Interviewer: What stands out at this site on SdhE, the FAD assembly factor from Alphaproteobacteria?

Designer: A methionine on a helix, with several nanobody tyrosines gathered around it in the starting model. The structures and the effects on binding are all predictions, and may be mistaken.

Interviewer: The target sequence is: MTVIPDSPDVVLRPKQKAVLFRAMRRTMSEVERIMQRFIAQELVHMDDVACDRFSELLNQSDADLWDWLTGIKTPPVSVNREDLHRLERYRRE

The starting nanobody is: QVQLVESGGGLVQAGGSLRLSCAASGFTVSNYDIYWYRQAPGKEREWVAAIFSDGDGTEYADSVKGRFTISRDNAKNTVYLQMNSLKPEDTAVYYCYVFTSRPYWGQGTQVTVSA

This is the structural model for those sequences.
């Protein structure tokens, strides 16, 4: 019988681990806080397509991410606005 | 149940060394990426080092690179942070972190570096 166990034997899939790594090693405290909240709530539910999109988004510099999340700059059209909106939710809690 | 317990903190003079331990239970450390963070008084928690489950890869924040070494002992299910050439700005509570199916933080261990 395979259920969600009380024990933490579940191992993240490789693409989830890639998202985790990119999220955890930020250099701006404000961006790191957003990533910690995002990861805590959403990582285990992300499929590989979402993981690929977020890995690309998280390759952007902390300065660019912060400017887009705060509205200081308009993100380029190549950046998925819905994905940015998901992150923005964790800026304010 | 997952638990992380840090130890090895203390008071040390600048230029000195400490080794922190993160004893894990409820999971096997070699299967997970393990992170060290620290939080100085009045500051946000910041990432310090990581050791990866895929091989023995490690990464460090620029502020500690060359001075700190993360390692693990799979037989003891423990991750270490060797801190050399300590500076007053290294003063903080040090936390280990793992994400299994959700995030887990240890309770932290205080490191105080005097001038």
């Amino acid at each position: 019988m395979t259920v969600i166990p009380d024990s933490p034997d579940v191992v993240l899939r490789p693409k989830q681990k890639a998202v985790l790594f990119r999220a955890m090693r930020r250099t701006m405290s404000e961006v790191e806080r957003i990533m910690q909240r995002f990861i805590a709530q959403e990582l285990v539910h992300m499929d590989d397509v979402a993981c690929d999109r977020f890995s690309e988004l998280l390759n952007q510099s902390d300065a660019d991410l912060w400017d887009w999340l705060t509205g200081i700059k308009t993100p380029p059209v190549s950046v998925n606005r819905e994905d940015l909106h998901r992150l923005e939710r964790y800026r304010r809690e | 149940q997952v638990q992380l317990v840090e130890s090895g903190g203390g008071l040390v003079q600048a230029g000195g060394s400490l080794r922190l331990s993160c004893a894990a239970s409820g999971f096997t450390v070699s299967n997970y990426d393990i992170y060290w963070y620290r939080q100085a008084p009045g500051k946000e928690r910041e990432w310090v080092a990581a050791i990866f489950s895929d091989g023995d890869g490690t990464e460090y924040a620029d502020s500690v690179k060359g001075r700190f070494t993360i390692s693990r002992d799979n037989a003891k299910n423990t991750v270490y942070l060797q801190m050399n050439s300590l500076k007053p700005e290294d003063t903080a509570v040090y936390y280990c972190y793992v994400f299994t199916s959700r995030p887990y933080w240890g309770q932290g261990t205080q490191v105080t570096v005097s001038a």

Numbering is sequential, not an antibody scheme, so that methionine is the target's M24. Substitutions are always in the nanobody. What about F99V+T100I+S101L, in CDR3?

Designer: F99 rests against target L12, L20, I39, L43 and V44, while T100 grazes the target's N-terminal loop and S101 its V44. This mutant is expected to hurt. It has no reliable pose, perhaps because valine cannot fill the hydrophobic space the ring occupies.

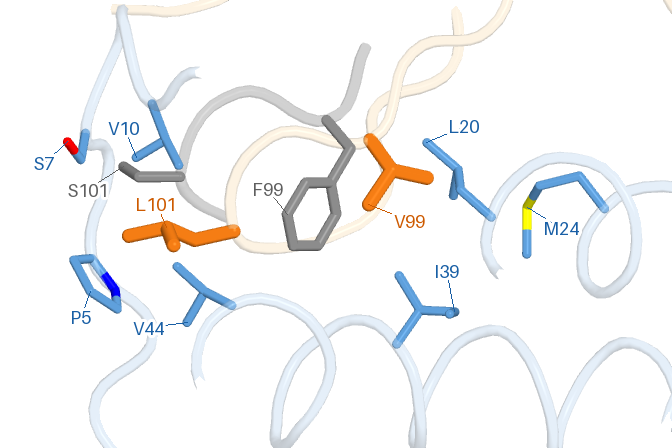
F99V and S101L near target V10, L20, I39 and V44, with old side chains gray, new ones orange and target residues blue. Here and below, any dashes link polar atoms that lie close in one sampled model; the text counts only contacts that most of the models share.

Interviewer: And G26L+Y35Q+F52V?

Designer: In CDR1, G26 has no steady partner and Y35 lies against target M24; F52, in CDR2, meets target F21. The combination is expected to hurt, so the starting design stays the current lead. The binding mode becomes uncertain, plausibly because two rings are taken off a hydrophobic helix face.

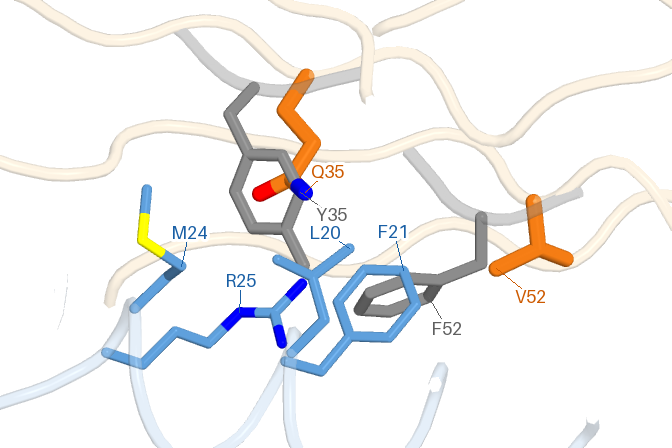
Y35Q and F52V beside target L20, F21, M24 and R25.

Interviewer: How does G26Q+Y32H fare?

Designer: Both sit in CDR1, where G26 is free and Y32 hydrogen-bonds to the backbone of target P8. The pair is expected to help greatly and becomes the current lead. H32 hydrogen-bonds to target D9 and leans on V11, while Q26 only brushes D9. The binder's N31 also gains target V11, and Y35 gains L20. The smaller ring may let CDR1 settle closer, though neither substitution is tested alone.

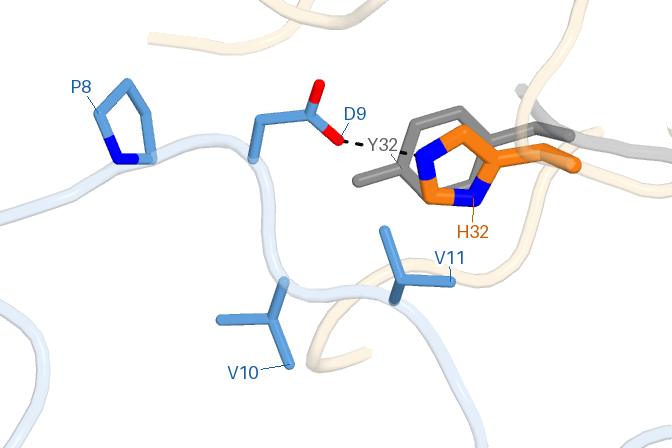
Y32H among target P8, D9, V10 and V11.

Interviewer: What of H32Y+F52L?

Designer: H32 holds target D9 and V11, and F52 touches F21. This is expected to hurt badly. Y32 bonds to the backbone of target P8 and V10 instead, and the N31 contact with V11 and Y35 contact with L20 disappear. L52 still reaches F21, so I suspect the loss of histidine.

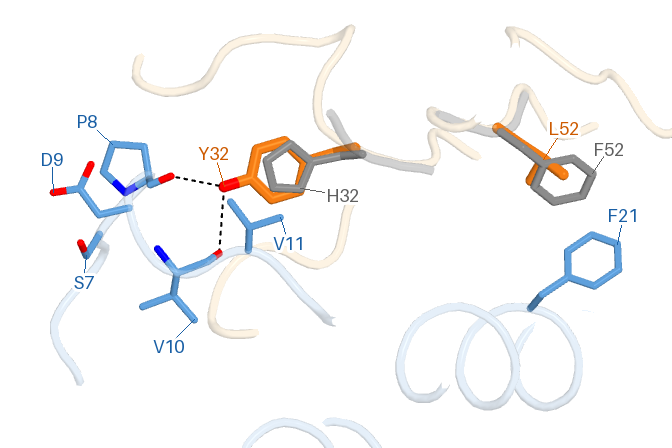
H32Y and F52L with target P8, D9, V10, V11 and F21.

Interviewer: Suppose it is F27H+F99A.

Designer: F27, in CDR1, skims target D9, and F99 covers L12, L20, I39 and L43. The change is expected to hurt a great deal. No dependable pose emerges; alanine would probably leave that hydrophobic patch bare.

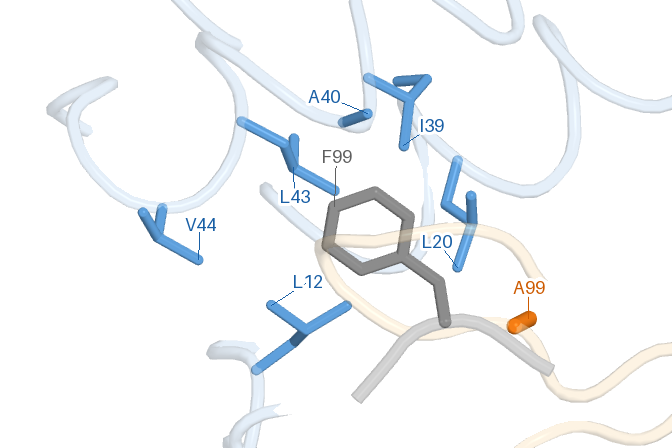
F99A facing target L12, L20, I39 and L43.

Interviewer: Q26A+S101R?

Designer: Q26 just reaches target D9, and S101 lies against V10. This mutant is expected to hurt. Yet R101 keeps V10 and adds a salt bridge to target D6, while A26 grazes P8 and D9. The contacts do not explain the loss, although an exposed salt bridge often gains little because water competes for both charges.

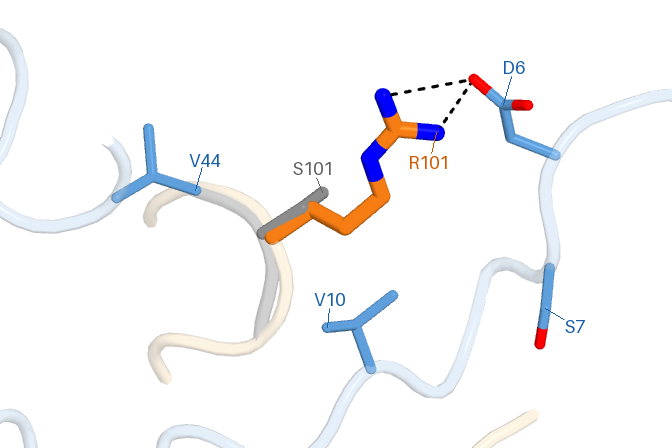
S101R near target D6, S7 and V10.

Interviewer: What happens with Y35R+Y97V?

Designer: Y35 now spans target L20, F21 and M24 and hydrogen-bonds to the F21 backbone. Y97, in CDR3, also presses on M24. Replacing both is expected to hurt severely. The complex has no convincing pose. Methionine packs well against aromatic rings, and a charge and a short branch are probably poor stand-ins.

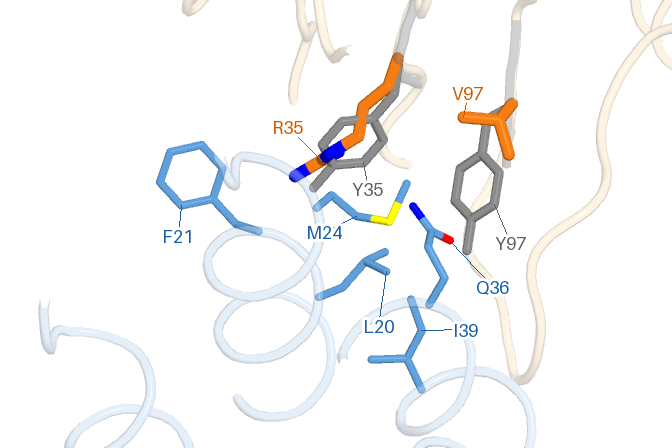
Y35R and Y97V, laid onto the earlier design's pose, near target L20, F21 and M24.

Interviewer: And F52L+D54E+S101T?

Designer: F52 touches target F21, D54 in CDR2 has no steady contact, and S101 meets target V10. Together they are expected to help, and all three carry into the current lead. L52 and T101 keep the same partners, and E54 grazes target P14, so the contacts offer little explanation. Leucine is evidently acceptable at 52, which strengthens my suspicion of H32Y earlier.

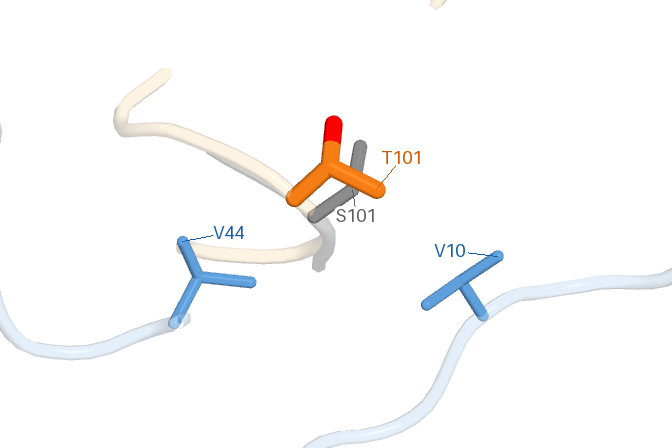
S101T beside target V10 and V44.

Interviewer: Where does Y35P+F99L+T100V land?

Designer: Y35 sits on the target's M24 helix, F99 fills its hydrophobic patch, and T100 lightly touches its V10 and L12. The set is expected to hurt heavily. The pose is unresolved. Proline removes a ring and may distort the binder's strand, so this says little about leucine or valine separately.

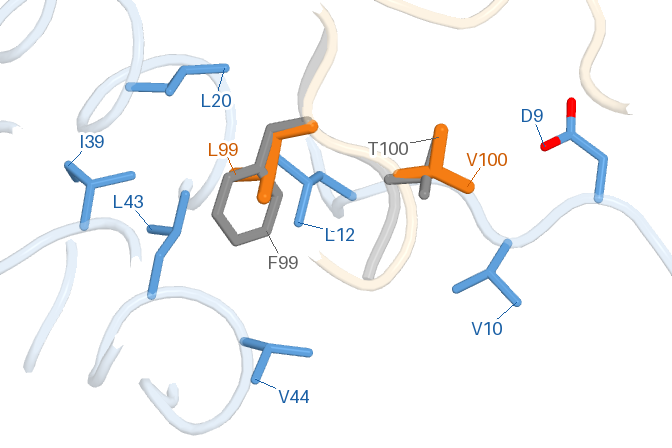
F99L and T100V, laid onto the earlier design's pose, near target V10, L12, L20, I39 and L43.

Interviewer: How about D33R+F99S+P103V?

Designer: The binder's D33, in CDR1, lies against target K17. In CDR3, F99 covers its patch and P103 touches target A40. This is expected to hurt sharply, leaving no trustworthy pose. Arginine would put a positive charge beside lysine, and serine a small polar group among hydrophobic ones; either could be responsible.

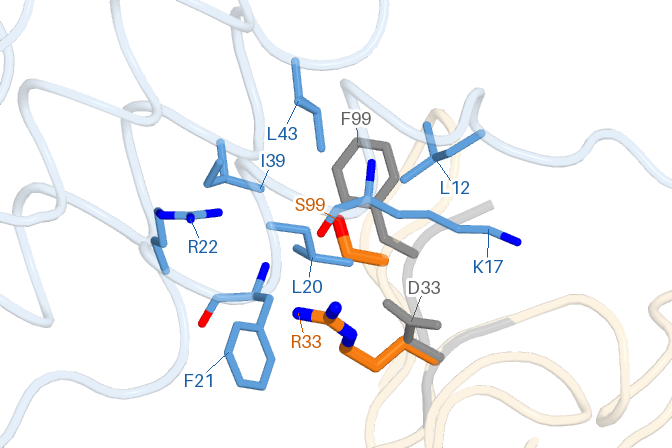
F99S and D33R, laid onto the earlier design's pose, near target L12, K17, L20 and I39.

Interviewer: Take Y97R+T100V.

Designer: Y97 contacts target M24, and T100 skims V10 and L12. These too are expected to hurt substantially. With no settled pose, I can only infer that M24 prefers the ring, which both arginine and the earlier valine remove. T100V may contribute.

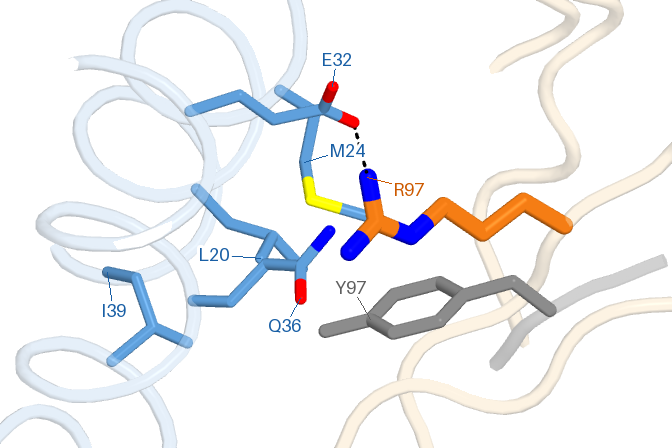
Y97R near target L20, M24, E32 and Q36.

Interviewer: What does E59W+T101Y do?

Designer: E59, in CDR2, touches target F21, and T101 touches V10. The pair is expected to help, and both join the current lead. W59 puts an aromatic ring against F21, while Y101 spreads across target T2, I4, P5, P8 and V10. The binder's V2 now meets target P8, F27 rests on D9, and T100 hydrogen-bonds to the P8 backbone. Tyrosine may give that N-terminal stretch a surface to fold against, but tryptophan could share the credit.

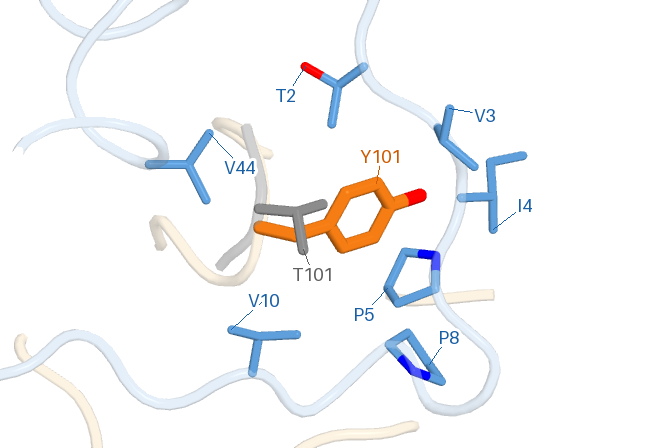
T101Y with target T2, I4, P5, P8 and V10.

Interviewer: And L52F+T100V?

Designer: L52 contacts target F21, and T100 has that bond to the P8 backbone. This mutant is expected to hurt considerably. Its placement is uncertain. Valine has threonine's shape without the hydroxyl, so it may lose the bond. Phenylalanine served at 52 in earlier leads, though it might now crowd W59.

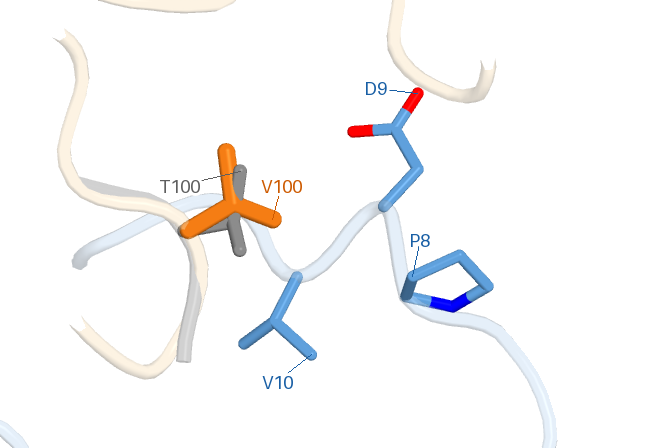
T100V, laid onto the earlier design's pose, beside target P8, D9 and V10.

Interviewer: What about F27K+T100Y+P103I?

Designer: F27 rests on target D9, T100 bonds to P8, and P103 meets A40. They are expected to hurt markedly, and no firm pose results. Bulkier residues at 100 and 103 could disturb CDR3, and lysine might unsettle CDR1 despite the nearby acid.

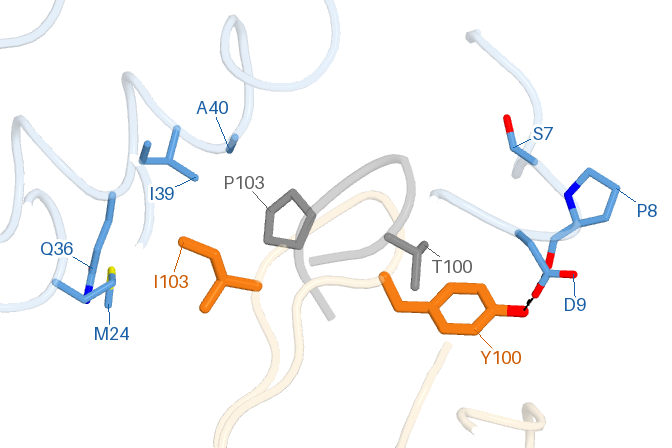
T100Y and P103I near target P8, D9, I39 and A40.

Interviewer: How do F27W+Y101W compare?

Designer: F27 lies on target D9, and Y101 against the stretch from T2 to V10. Enlarging both rings is expected to hurt a lot. The model finds no reliable arrangement, so staying aromatic is not enough; one or both tryptophans may be too big.

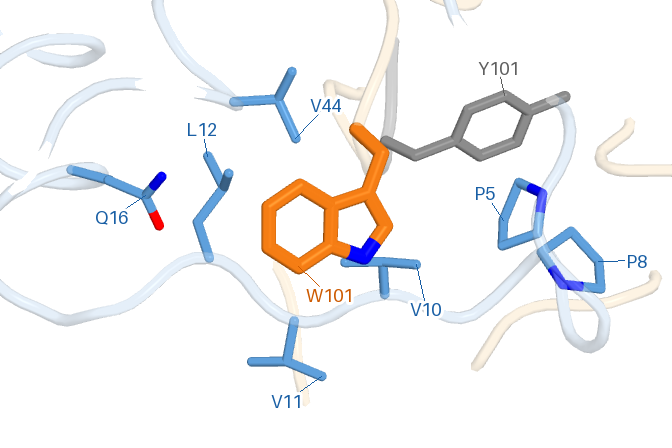
Y101W, laid onto the earlier design's pose, near target P5, P8, V10 and L12.

Interviewer: And N31G+F99L?

Designer: N31, in CDR1, touches target V11 and bonds to K17 through its own backbone. F99 covers target L12, L20, I39 and L43. The pair is expected to hurt strongly, again without a clear pose. Glycine may loosen CDR1, and leucine, though hydrophobic, lacks the ring's reach and flat face.

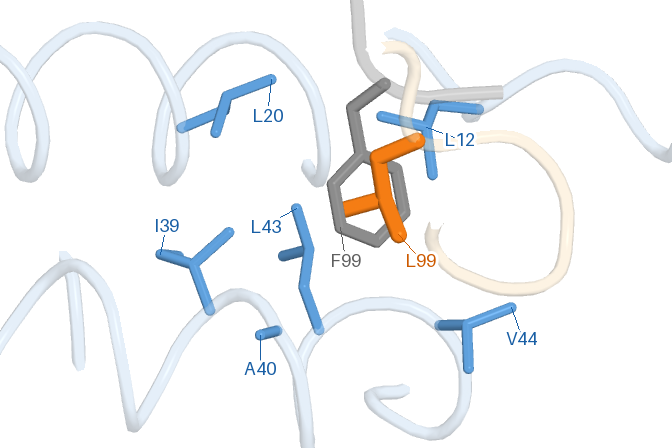
F99L facing target L12, L20, I39 and L43.

Interviewer: Which design comes out best overall?

Designer: The lead that gained E59W+T101Y. Relative to the start it carries G26Q+Y32H+F52L+D54E+E59W+S101Y, and it is predicted to bind far better, with a confidently modelled interface.

Its sequence is: QVQLVESGGGLVQAGGSLRLSCAASQFTVSNHDIYWYRQAPGKEREWVAAILSEGDGTWYADSVKGRFTISRDNAKNTVYLQMNSLKPEDTAVYYCYVFTYRPYWGQGTQVTVSA

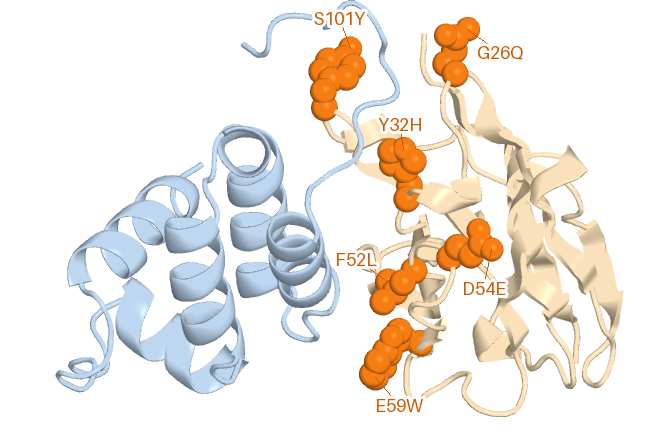
The whole final complex, with the target pale blue, the binder pale orange and side chains that differ from the start as orange spheres.

Interviewer: So what does this target want from a binder?

Designer: On its helices, the predictions favor hydrophobic cover: F99 on the patch around target L20, I39 and L43, tyrosines at 35, 37 and 97 around M24, and L52 and W59 on F21. Binder D33 and S53 sit by target K17, and framework E44 forms a salt bridge with target R33, though Y37, E44 and S53 are never varied.

On the N-terminal loop, they favor histidine at 32 for target D9 and V11, phenylalanine at 27, a small polar threonine at 100 by the P8 backbone, and tyrosine at 101.

They disfavor shrinking F99, trading the rings around M24 for short or charged side chains, arginine beside K17, and tryptophans at 27 and 101 together. Every mutant combines substitutions, so each single-position preference remains an inference.